Researcher: The target is an Hpt domain-containing protein from Parvularcula, possibly just one domain of it: MTDQAIDFDHLDRYVAGDAALRDEVLTIFEGQVARCLRLLNPEGPNEEWRSIAHALKGASRGIGAWTVGAYCERAEKMTGTDEDVFEVRVALKEQIQSSVDEALTAIRELRRTA

The starting nanobody, numbered sequentially along its chain, is: QVQLQESGGGLEQPGGSLRLSCATSGVFDIIVGMGWYRQAPGKQRELVATFIGVRRKTYADFVEGRFTISRDNAKNTVYLQMNGLRPEDTAVYYCHAKLVSLDTDKVESYWGQGTQVTVSS

In silico complex, binder last:
């Protein structure tokens, strides 16, 4: 786990320094991760699991939440019939949730100090 | 490189209590599961209780609500609170962890050296 939940240099470049756009992008991210985490089911079909993990990966990388994206990439690959798949999915979802919580805290702090 | 160290075993009377501890050291990526197995003489090693991930708990049927697994995430330590001990709980208790290593991206199992729990009749 890194000290930086969101790479704000990346995010600021993405929005070209526009604070209003940054806030809008972060709000969209918040909605996307909340929805995806509700739907991310370790017991679900492979294609559903992969699709949700993929969406979380894209959303996270878009705002510079690299740690979230990394866990999602690993989750995206956790398909198949291996007996450990369910247990690994449970563990990865927990890591994704934890890293998302850190990113959400960083967003909250950014908004409070702006 | 990963090591598991158990402690807390000992001798108890029926109905007594013990608390087992297992600390993890070394370098790894993800804890997939961590918990306790036991092995009595002449028997196969069997699951007692384990975490799947860091929140979800599973207990063997024979536990019957007597044991509680818990963890301290800051210390990578897992505990087994054993209440209502019975002579049939006598066994060596092993800490077990399933981890994904940084280098191989594979699930690997690690075992502690075991701690003896003896419940006299």
């Amino acid at each position: 786990m890194t000290d930086q939940a969101i790479d704000f240099d990346h995010l600021d470049r993405y929005v070209a320094g526009d604070a209003a756009l940054r806030d809008e992008v972060l709000t969209i991210f918040e909605g996307q991760v909340a929805r995806c985490l509700r739907l991310l089911n370790p017991e679900g079909p492979n294609e559903e699991w992969r699709s949700i993990a993929h969406a979380l990966k894209g959303a996270s990388r878009g705002i510079g939440a690299w740690t979230v994206g990394a866990y999602c990439e690993r989750a995206e690959k956790m398909t198949g019939t291996d007996e450990d798949v369910f247990e690994v999915r449970v563990a990865l979802k927990e890591q994704i949730q934890s890293s998302v919580d850190e990113a959400l805290t960083a967003i909250r702090e950014l908004r409070r100090t702006a | 490189q990963v090591q598991l160290q158990e402690s807390g075993g000992g001798l108890e009377q029926p109905g007594g209590s013990l608390r087992l501890s297992c600390a993890t050291s070394g370098v790894f990526d993800i804890i997939v599961g961590m918990g306790w197995y036991r092995q009595a003489p002449g028997k196969q090693r069997e699951l007692v209780a384990t975490f799947i991930g860091v929140r979800r708990k599973t207990y063997a049927d024979f536990v019957e609500g007597r044991f509680t697994i818990s963890r301290d995430n800051a210390k990578n330590t897992v505990y087994l609170q054993m209440n209502g001990l019975r002579p049939e709980d006598t066994a060596v208790y092993y800490c077990h962890a399933k981890l994904v290593s940084l280098d191989t991206d594979k699930v690997e199992s690690y075992w502690g050296q075991g701690t003896q729990v003896t419940v006299s009749s």

Modeller: All structures here are computed, and every statement about binding is a prediction from a modelled interface rather than a measurement.

Researcher: What happens with the binder edits Val32 to His in CDR1, plus Gly53 to Tyr and Arg55 to Met in CDR2?

Modeller: They are predicted to diminish binding sharply. In the starting design, Val32 rests against target Glu87 and Val88, Gly53 grazes target Val90, Ala91 and Glu94, and Arg55 makes a backbone hydrogen bond to that glutamate, Glu94. The variant has no reliable pose. The new rings may crowd the interface, but no single edit can be blamed.

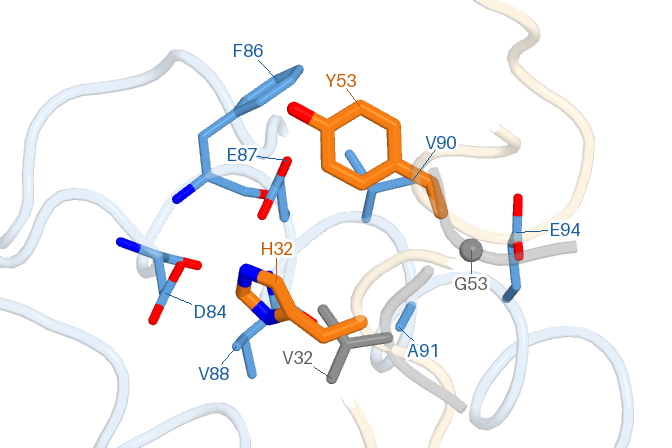
Val32 to His and Gly53 to Tyr, laid onto the earlier pose near target Glu87, Val88 and Glu94, with old side chains gray, new ones orange and target residues blue. Throughout, dashed lines are the polar contacts of just the one model drawn; the discussion ignores those that don't recur across predictions.

Researcher: How about Ile30 to Leu in CDR1, Gly53 to Asn, and Asp105 to Tyr in CDR3?

Modeller: That combination is predicted to diminish binding. Ile30 originally touches target Leu92, and Asp105 forms a salt bridge with target Arg74, which neutral tyrosine cannot reproduce. The variant's placement is uncertain, so the new contacts are unknown.

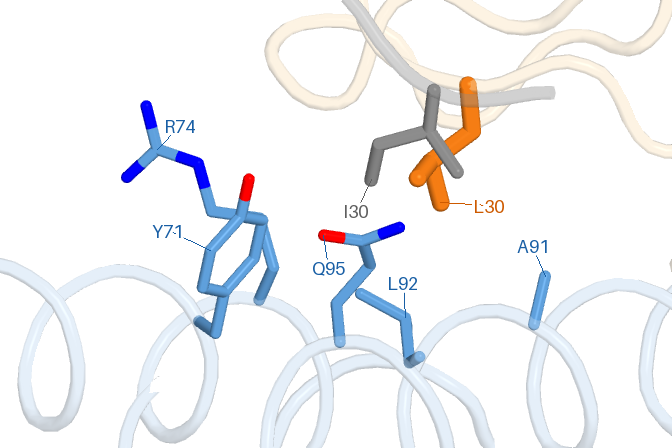
Ile30 to Leu, near target Tyr71, Leu92 and Gln95.

Researcher: And Val32 to Phe alone?

Modeller: The prediction is greatly diminished binding. Valine fits against target Glu87 and Val88, whereas phenylalanine yields no dependable arrangement. Both are hydrophobic, so size or shape is the likely problem.

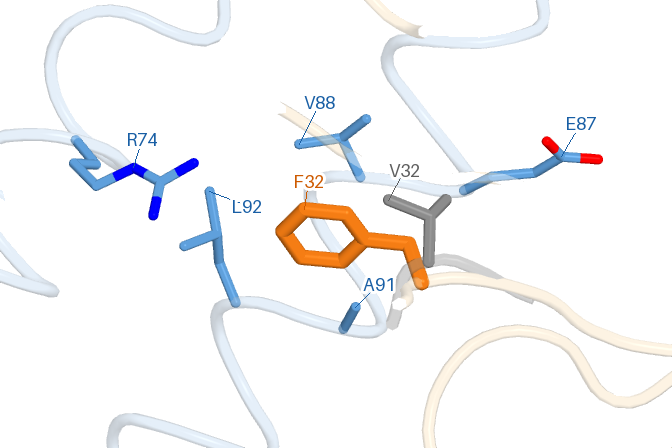
Val32 to Phe, near target Glu87, Val88 and Ala91.

Researcher: What does Gly53 to Asp do?

Modeller: It is predicted to diminish binding severely, leaving no trustworthy pose. Glycine lies close to target Val90, Ala91 and Glu94. A side chain may not fit there, and this one could also repel the glutamate.

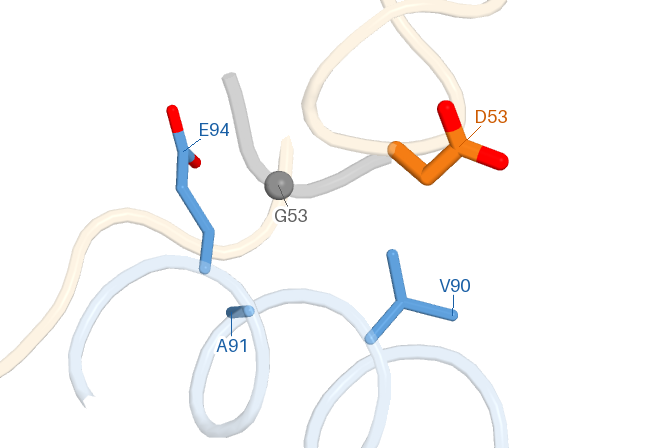
Gly53 to Asp, near target Val90, Ala91 and Glu94.

Researcher: What about Gly53 to Lys, with Arg55 to Thr and Asp105 to Thr?

Modeller: Again, binding is predicted to diminish sharply. Lysine could in principle pair with target Glu94, but no convincing complex emerges. The variant also changes Arg55, which contacts that glutamate, and removes the charge that pairs Asp105 with target Arg74, so the cause is unclear.

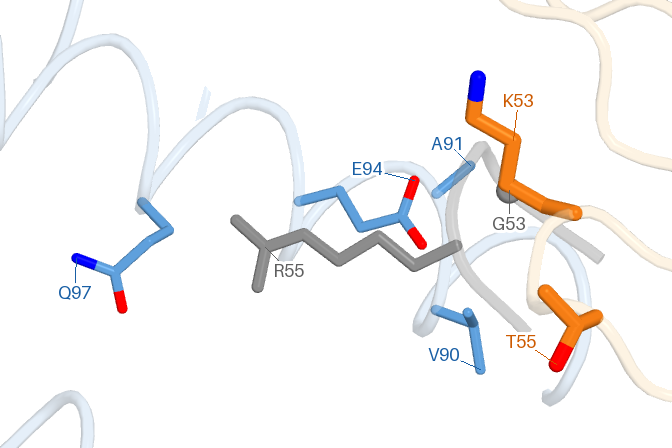
Gly53 to Lys and Arg55 to Thr, near target Val90, Ala91 and Glu94.

Researcher: Take Val54 to Tyr in CDR2, with Lys98 to Arg and Val107 to His in CDR3.

Modeller: Together they are predicted to diminish binding. Val54's backbone hydrogen-bonds to target Glu94, Lys98 forms salt bridges with target Asp84 and Glu87, and Val107 leans on that aspartate. Arginine keeps the charge, but all the replacements are bulkier, and the pose becomes uncertain. The starting design remains the running best.

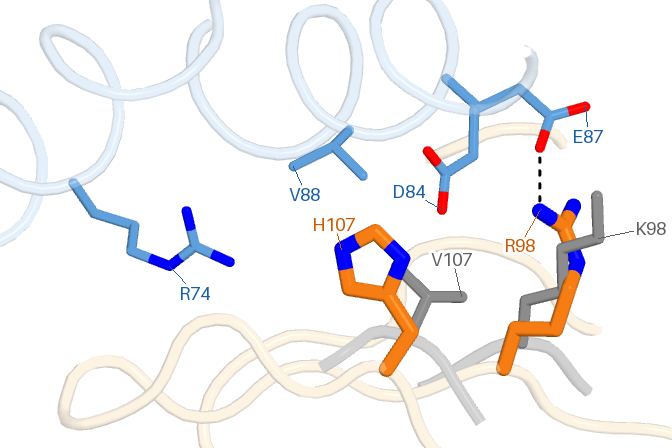
Val107 to His and Lys98 to Arg, near target Asp84, Glu87 and Val88.

Researcher: What comes of Val100 to Phe in CDR3?

Modeller: It is predicted to boost binding greatly. Valine only brushes target Arg74, while phenylalanine reaches target Met78 and Val88, probably covering hydrophobic surface that was going unused. Binder Ile30 gains contact with target Gln95, and binder Leu102 with Arg74, although binder Asp29 loses its salt bridge to that arginine. This variant becomes the running best.

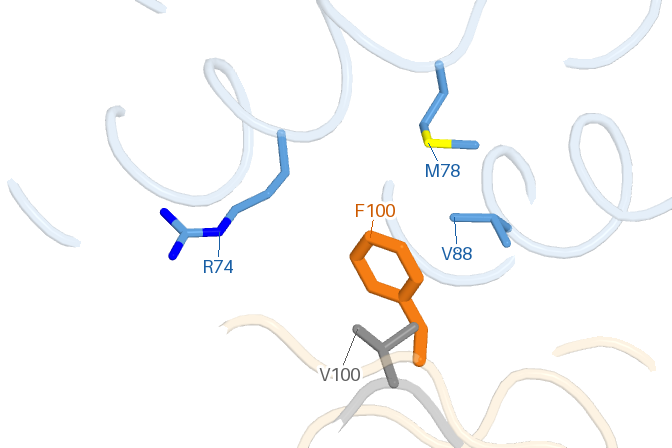
Val100 to Phe, near target Arg74, Met78 and Val88.

Researcher: On that background, what about Ile52 to Leu, Gly53 to Ser and Arg56 to Ile, all in CDR2?

Modeller: These edits are predicted to diminish binding. Leu52 keeps target Phe86 and Glu87 but loses Val90, and Ile56 lacks even the arginine's faint contacts. Ser53 gains a hydrogen bond to target Glu94, yet the backbone bonds from binder Val54 and Arg55 to that residue disappear, as does binder Val32's contact with target Val88. The new bond apparently does not repay those losses.

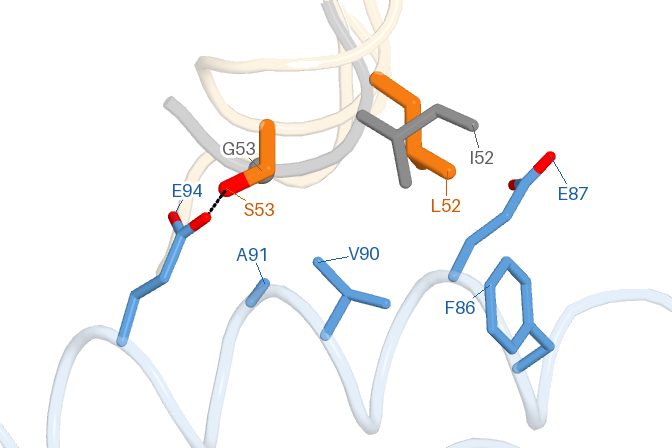
Ile52 to Leu and Gly53 to Ser, near target Phe86, Glu87, Val90 and Glu94.

Researcher: And Ile30 to Thr?

Modeller: Predicted binding is heavily diminished. In the running best, Ile30 nestles against target Tyr71 and Gln95, while the threonine variant cannot be placed with confidence. Threonine is similarly branched but smaller and polar, which suggests that isoleucine's nonpolar bulk matters.

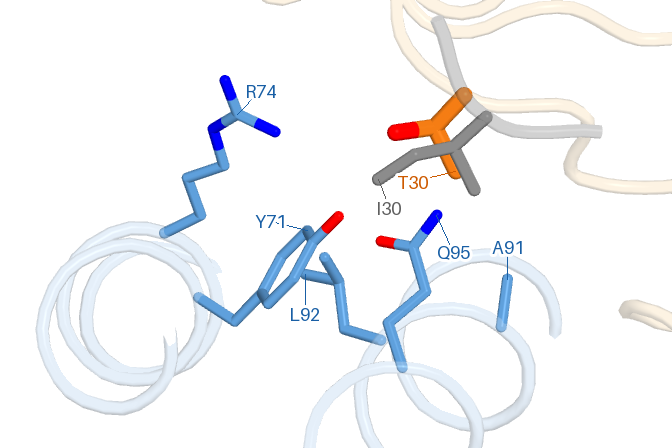
Ile30 to Thr, near target Tyr71, Leu92 and Gln95.

Researcher: How does Gly33 to Lys in CDR1 fare?

Modeller: It is predicted to boost binding. Glycine has no lasting contact, whereas lysine forms a salt bridge with target Glu87, a plausible source of the gain on this acidic stretch of helix. Binder Asp105 also picks up a salt bridge with target Lys77, and binder Phe100 trades target Met78 for Arg74. The running best now carries Lys33 and Phe100.

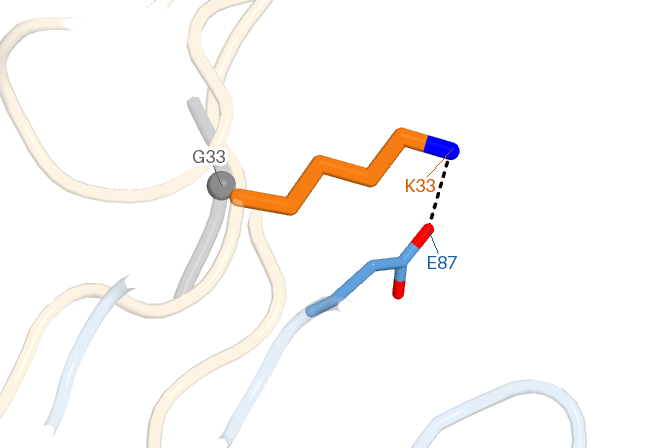
Gly33 to Lys, near target Glu87.

Researcher: What about Leu102 to Gln in CDR3?

Modeller: Binding is predicted to diminish. Leucine lies against target Tyr71 and Arg74, and its backbone hydrogen-bonds to the arginine. Glutamine still touches Arg74 but loses the tyrosine and that bond. Binder Ile30's contact with target Gln95 also goes, along with the salt bridges from binder Arg56 to target Glu43 and binder Asp105 to Arg74.

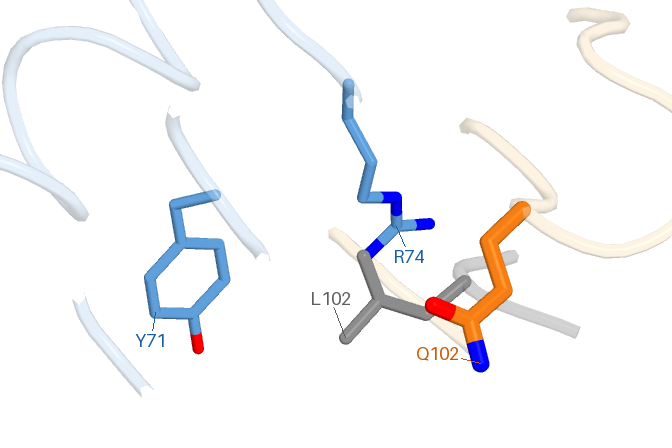
Leu102 to Gln, near target Tyr71 and Arg74.

Researcher: And Leu102 to Tyr?

Modeller: This too is predicted to diminish binding. Like glutamine, tyrosine keeps touching target Arg74 but gives up target Tyr71 and the backbone bond. Binder Phe100 and Asp105 lose their interactions with Arg74, though binder Ile30 gains target Leu92. Leucine's compact, nonpolar shape may seat this loop better than either replacement.

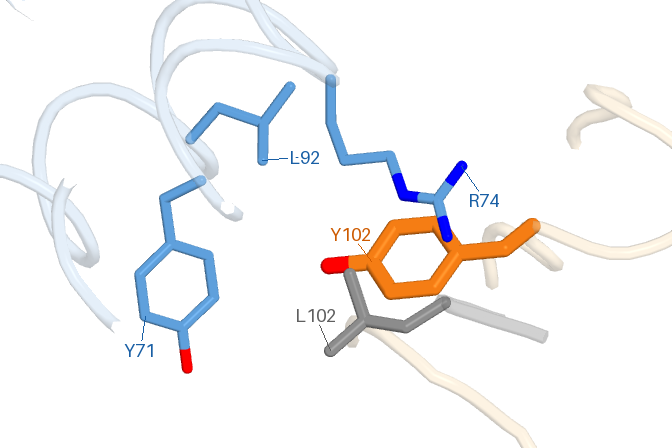
Leu102 to Tyr, near target Tyr71, Arg74 and Leu92.

Researcher: What follows from Ile30 to His?

Modeller: The edit is predicted to diminish binding. Histidine retains target Gln95 but loses Tyr71. Binder Asp29 regains its bridge to target Arg74 and binder Val32 reaches target Ala91, but in CDR3, Phe100 leaves target Val88 and Leu102 lets go of Arg74. Ile30 may therefore help position the neighbouring loop as well.

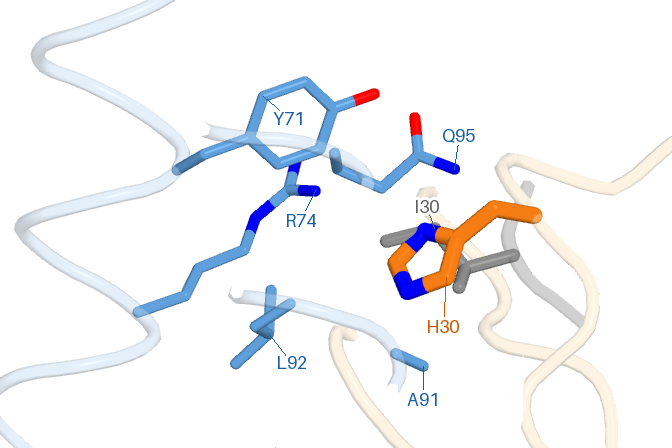
Ile30 to His, near target Tyr71, Arg74 and Gln95.

Researcher: Consider Ile30 to Pro, Ile52 to Val and Phe100 to Lys together.

Modeller: They are predicted to diminish binding drastically, with no credible pose. The original residues meet target Tyr71 and Gln95, Glu87 and Val90, and Arg74 and Val88, respectively. Proline constrains the backbone, valine shortens the reach, and lysine brings positive charge near target Arg74. Any of these could contribute.

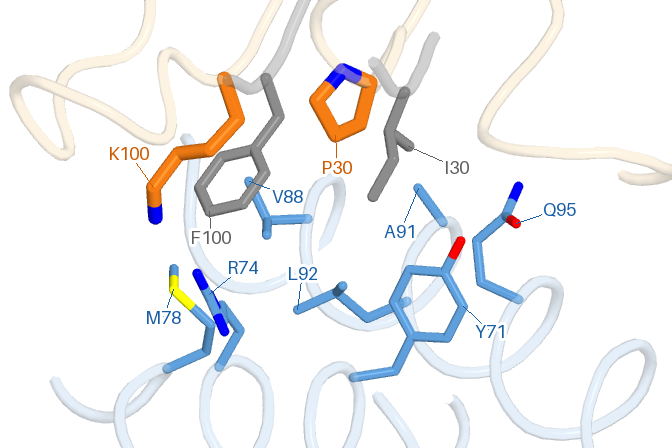
Ile30 to Pro and Phe100 to Lys, laid onto the earlier pose near target Tyr71, Arg74, Val88 and Gln95.

Researcher: What does Val32 to His do by itself on the running best?

Modeller: It is predicted to diminish binding. Histidine touches target Glu87 and Val88 just as valine does, so the local contacts do not explain it. Elsewhere, binder Ile30 loses target Gln95, and binder Phe100 swaps target Arg74 for Met78. As with phenylalanine here, a ring may disturb the surrounding fit.

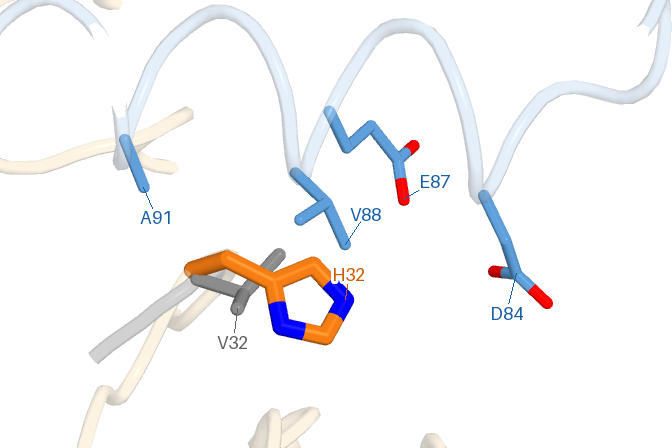
Val32 to His, near target Glu87, Val88 and Ala91.

Researcher: How about Phe28 to Thr in CDR1, with Lys33 to Ala and Phe100 to Val?

Modeller: Diminished binding is predicted. Position 28 has no persistent target contact either way. Ala33 forfeits the salt bridge to target Glu87, and Val100 only skims target Arg74 and Val88. Binder Leu102's backbone bond to Arg74 and binder Asp105's bridge to target Lys77 vanish too. This fits the earlier gains from Lys33 and Phe100, though the edits cannot be separated.

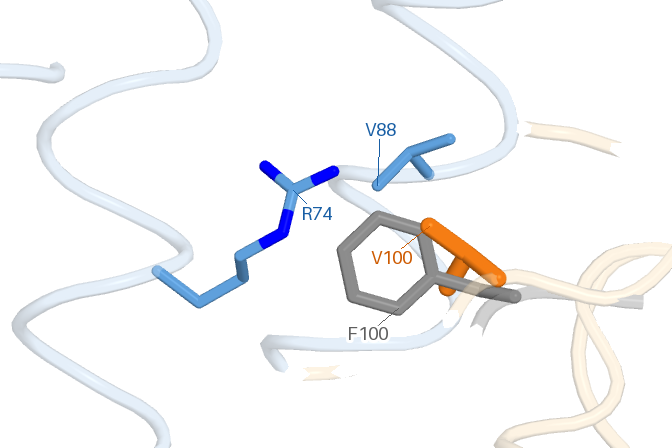
Phe100 to Val, near target Arg74 and Val88.

Researcher: And Val54 to Gln and Thr58 to Lys in CDR2, with Val107 to Thr?

Modeller: This set is predicted to boost binding. Gln54 keeps the backbone bond to target Glu94 and adds close contact with it, while binder Arg55 loses its own packing there. Lys58 just reaches target Glu83, where threonine had no regular contact. Thr107 is about valine's size, but its hydroxyl turns simple contact with target Asp84 into a hydrogen bond, and binder Lys98 now also rests against that aspartate. Polar groups plausibly suit this acidic surface, though no edit can take sole credit. All are kept in the running best.

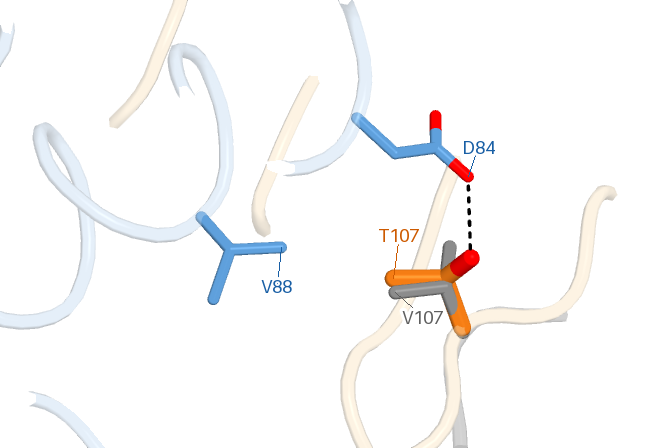
Val107 to Thr, near target Asp84 and Val88.

Researcher: Which design is best overall?

Modeller: That last variant, which carries Gly33 to Lys, Val54 to Gln, Thr58 to Lys, Val100 to Phe and Val107 to Thr. Its interface is confidently modelled, and it is predicted to bind far better than the starting design.

Its sequence is: QVQLQESGGGLEQPGGSLRLSCATSGVFDIIVKMGWYRQAPGKQRELVATFIGQRRKKYADFVEGRFTISRDNAKNTVYLQMNGLRPEDTAVYYCHAKLFSLDTDKTESYWGQGTQVTVSS

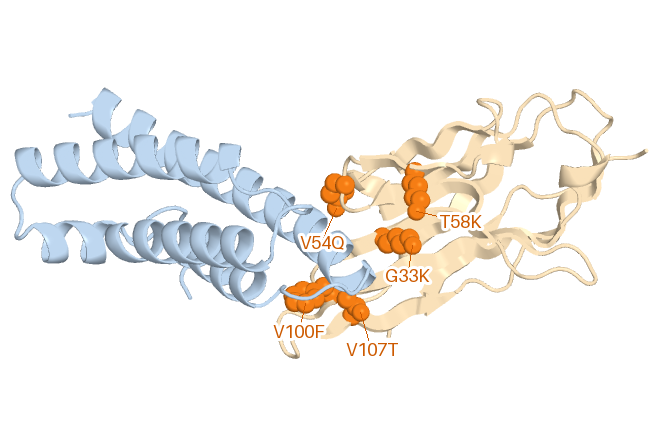
The whole final complex, with the target pale blue, the binder pale orange and side chains that differ from the start as orange spheres.

Researcher: So what does this target want from a binder?

Modeller: The predictions favor fitted hydrophobic side chains alongside complementary charges. Binder Phe100 supplies a large ring against target Arg74, Met78 and Val88. Binder Ile30 and Leu102 provide aliphatic contact with target Tyr71, compact Val32 sits against target Glu87, Val88 and Ala91, and Ile52 meets target Glu87 and Val90.

For charges, they favor binder Lys33 and Lys98 facing the target's Asp84 and Glu87 patch, with Thr107's hydroxyl nearby. The best design also pairs binder Asp105 with target Arg74 and Lys77, pairs binder Arg56 with target Glu43, and holds target Glu94 through the backbone at binder positions 54 and 55. Support for these pairings and for Thr107 is less direct, since no edit tests them alone.

On the binder, the predictions argue against rings at 32, polar replacements at 30 or 102, and shrinking Phe100. They also favor keeping Gly53, because every variant that replaces it fares worse, although only aspartate is tested by itself.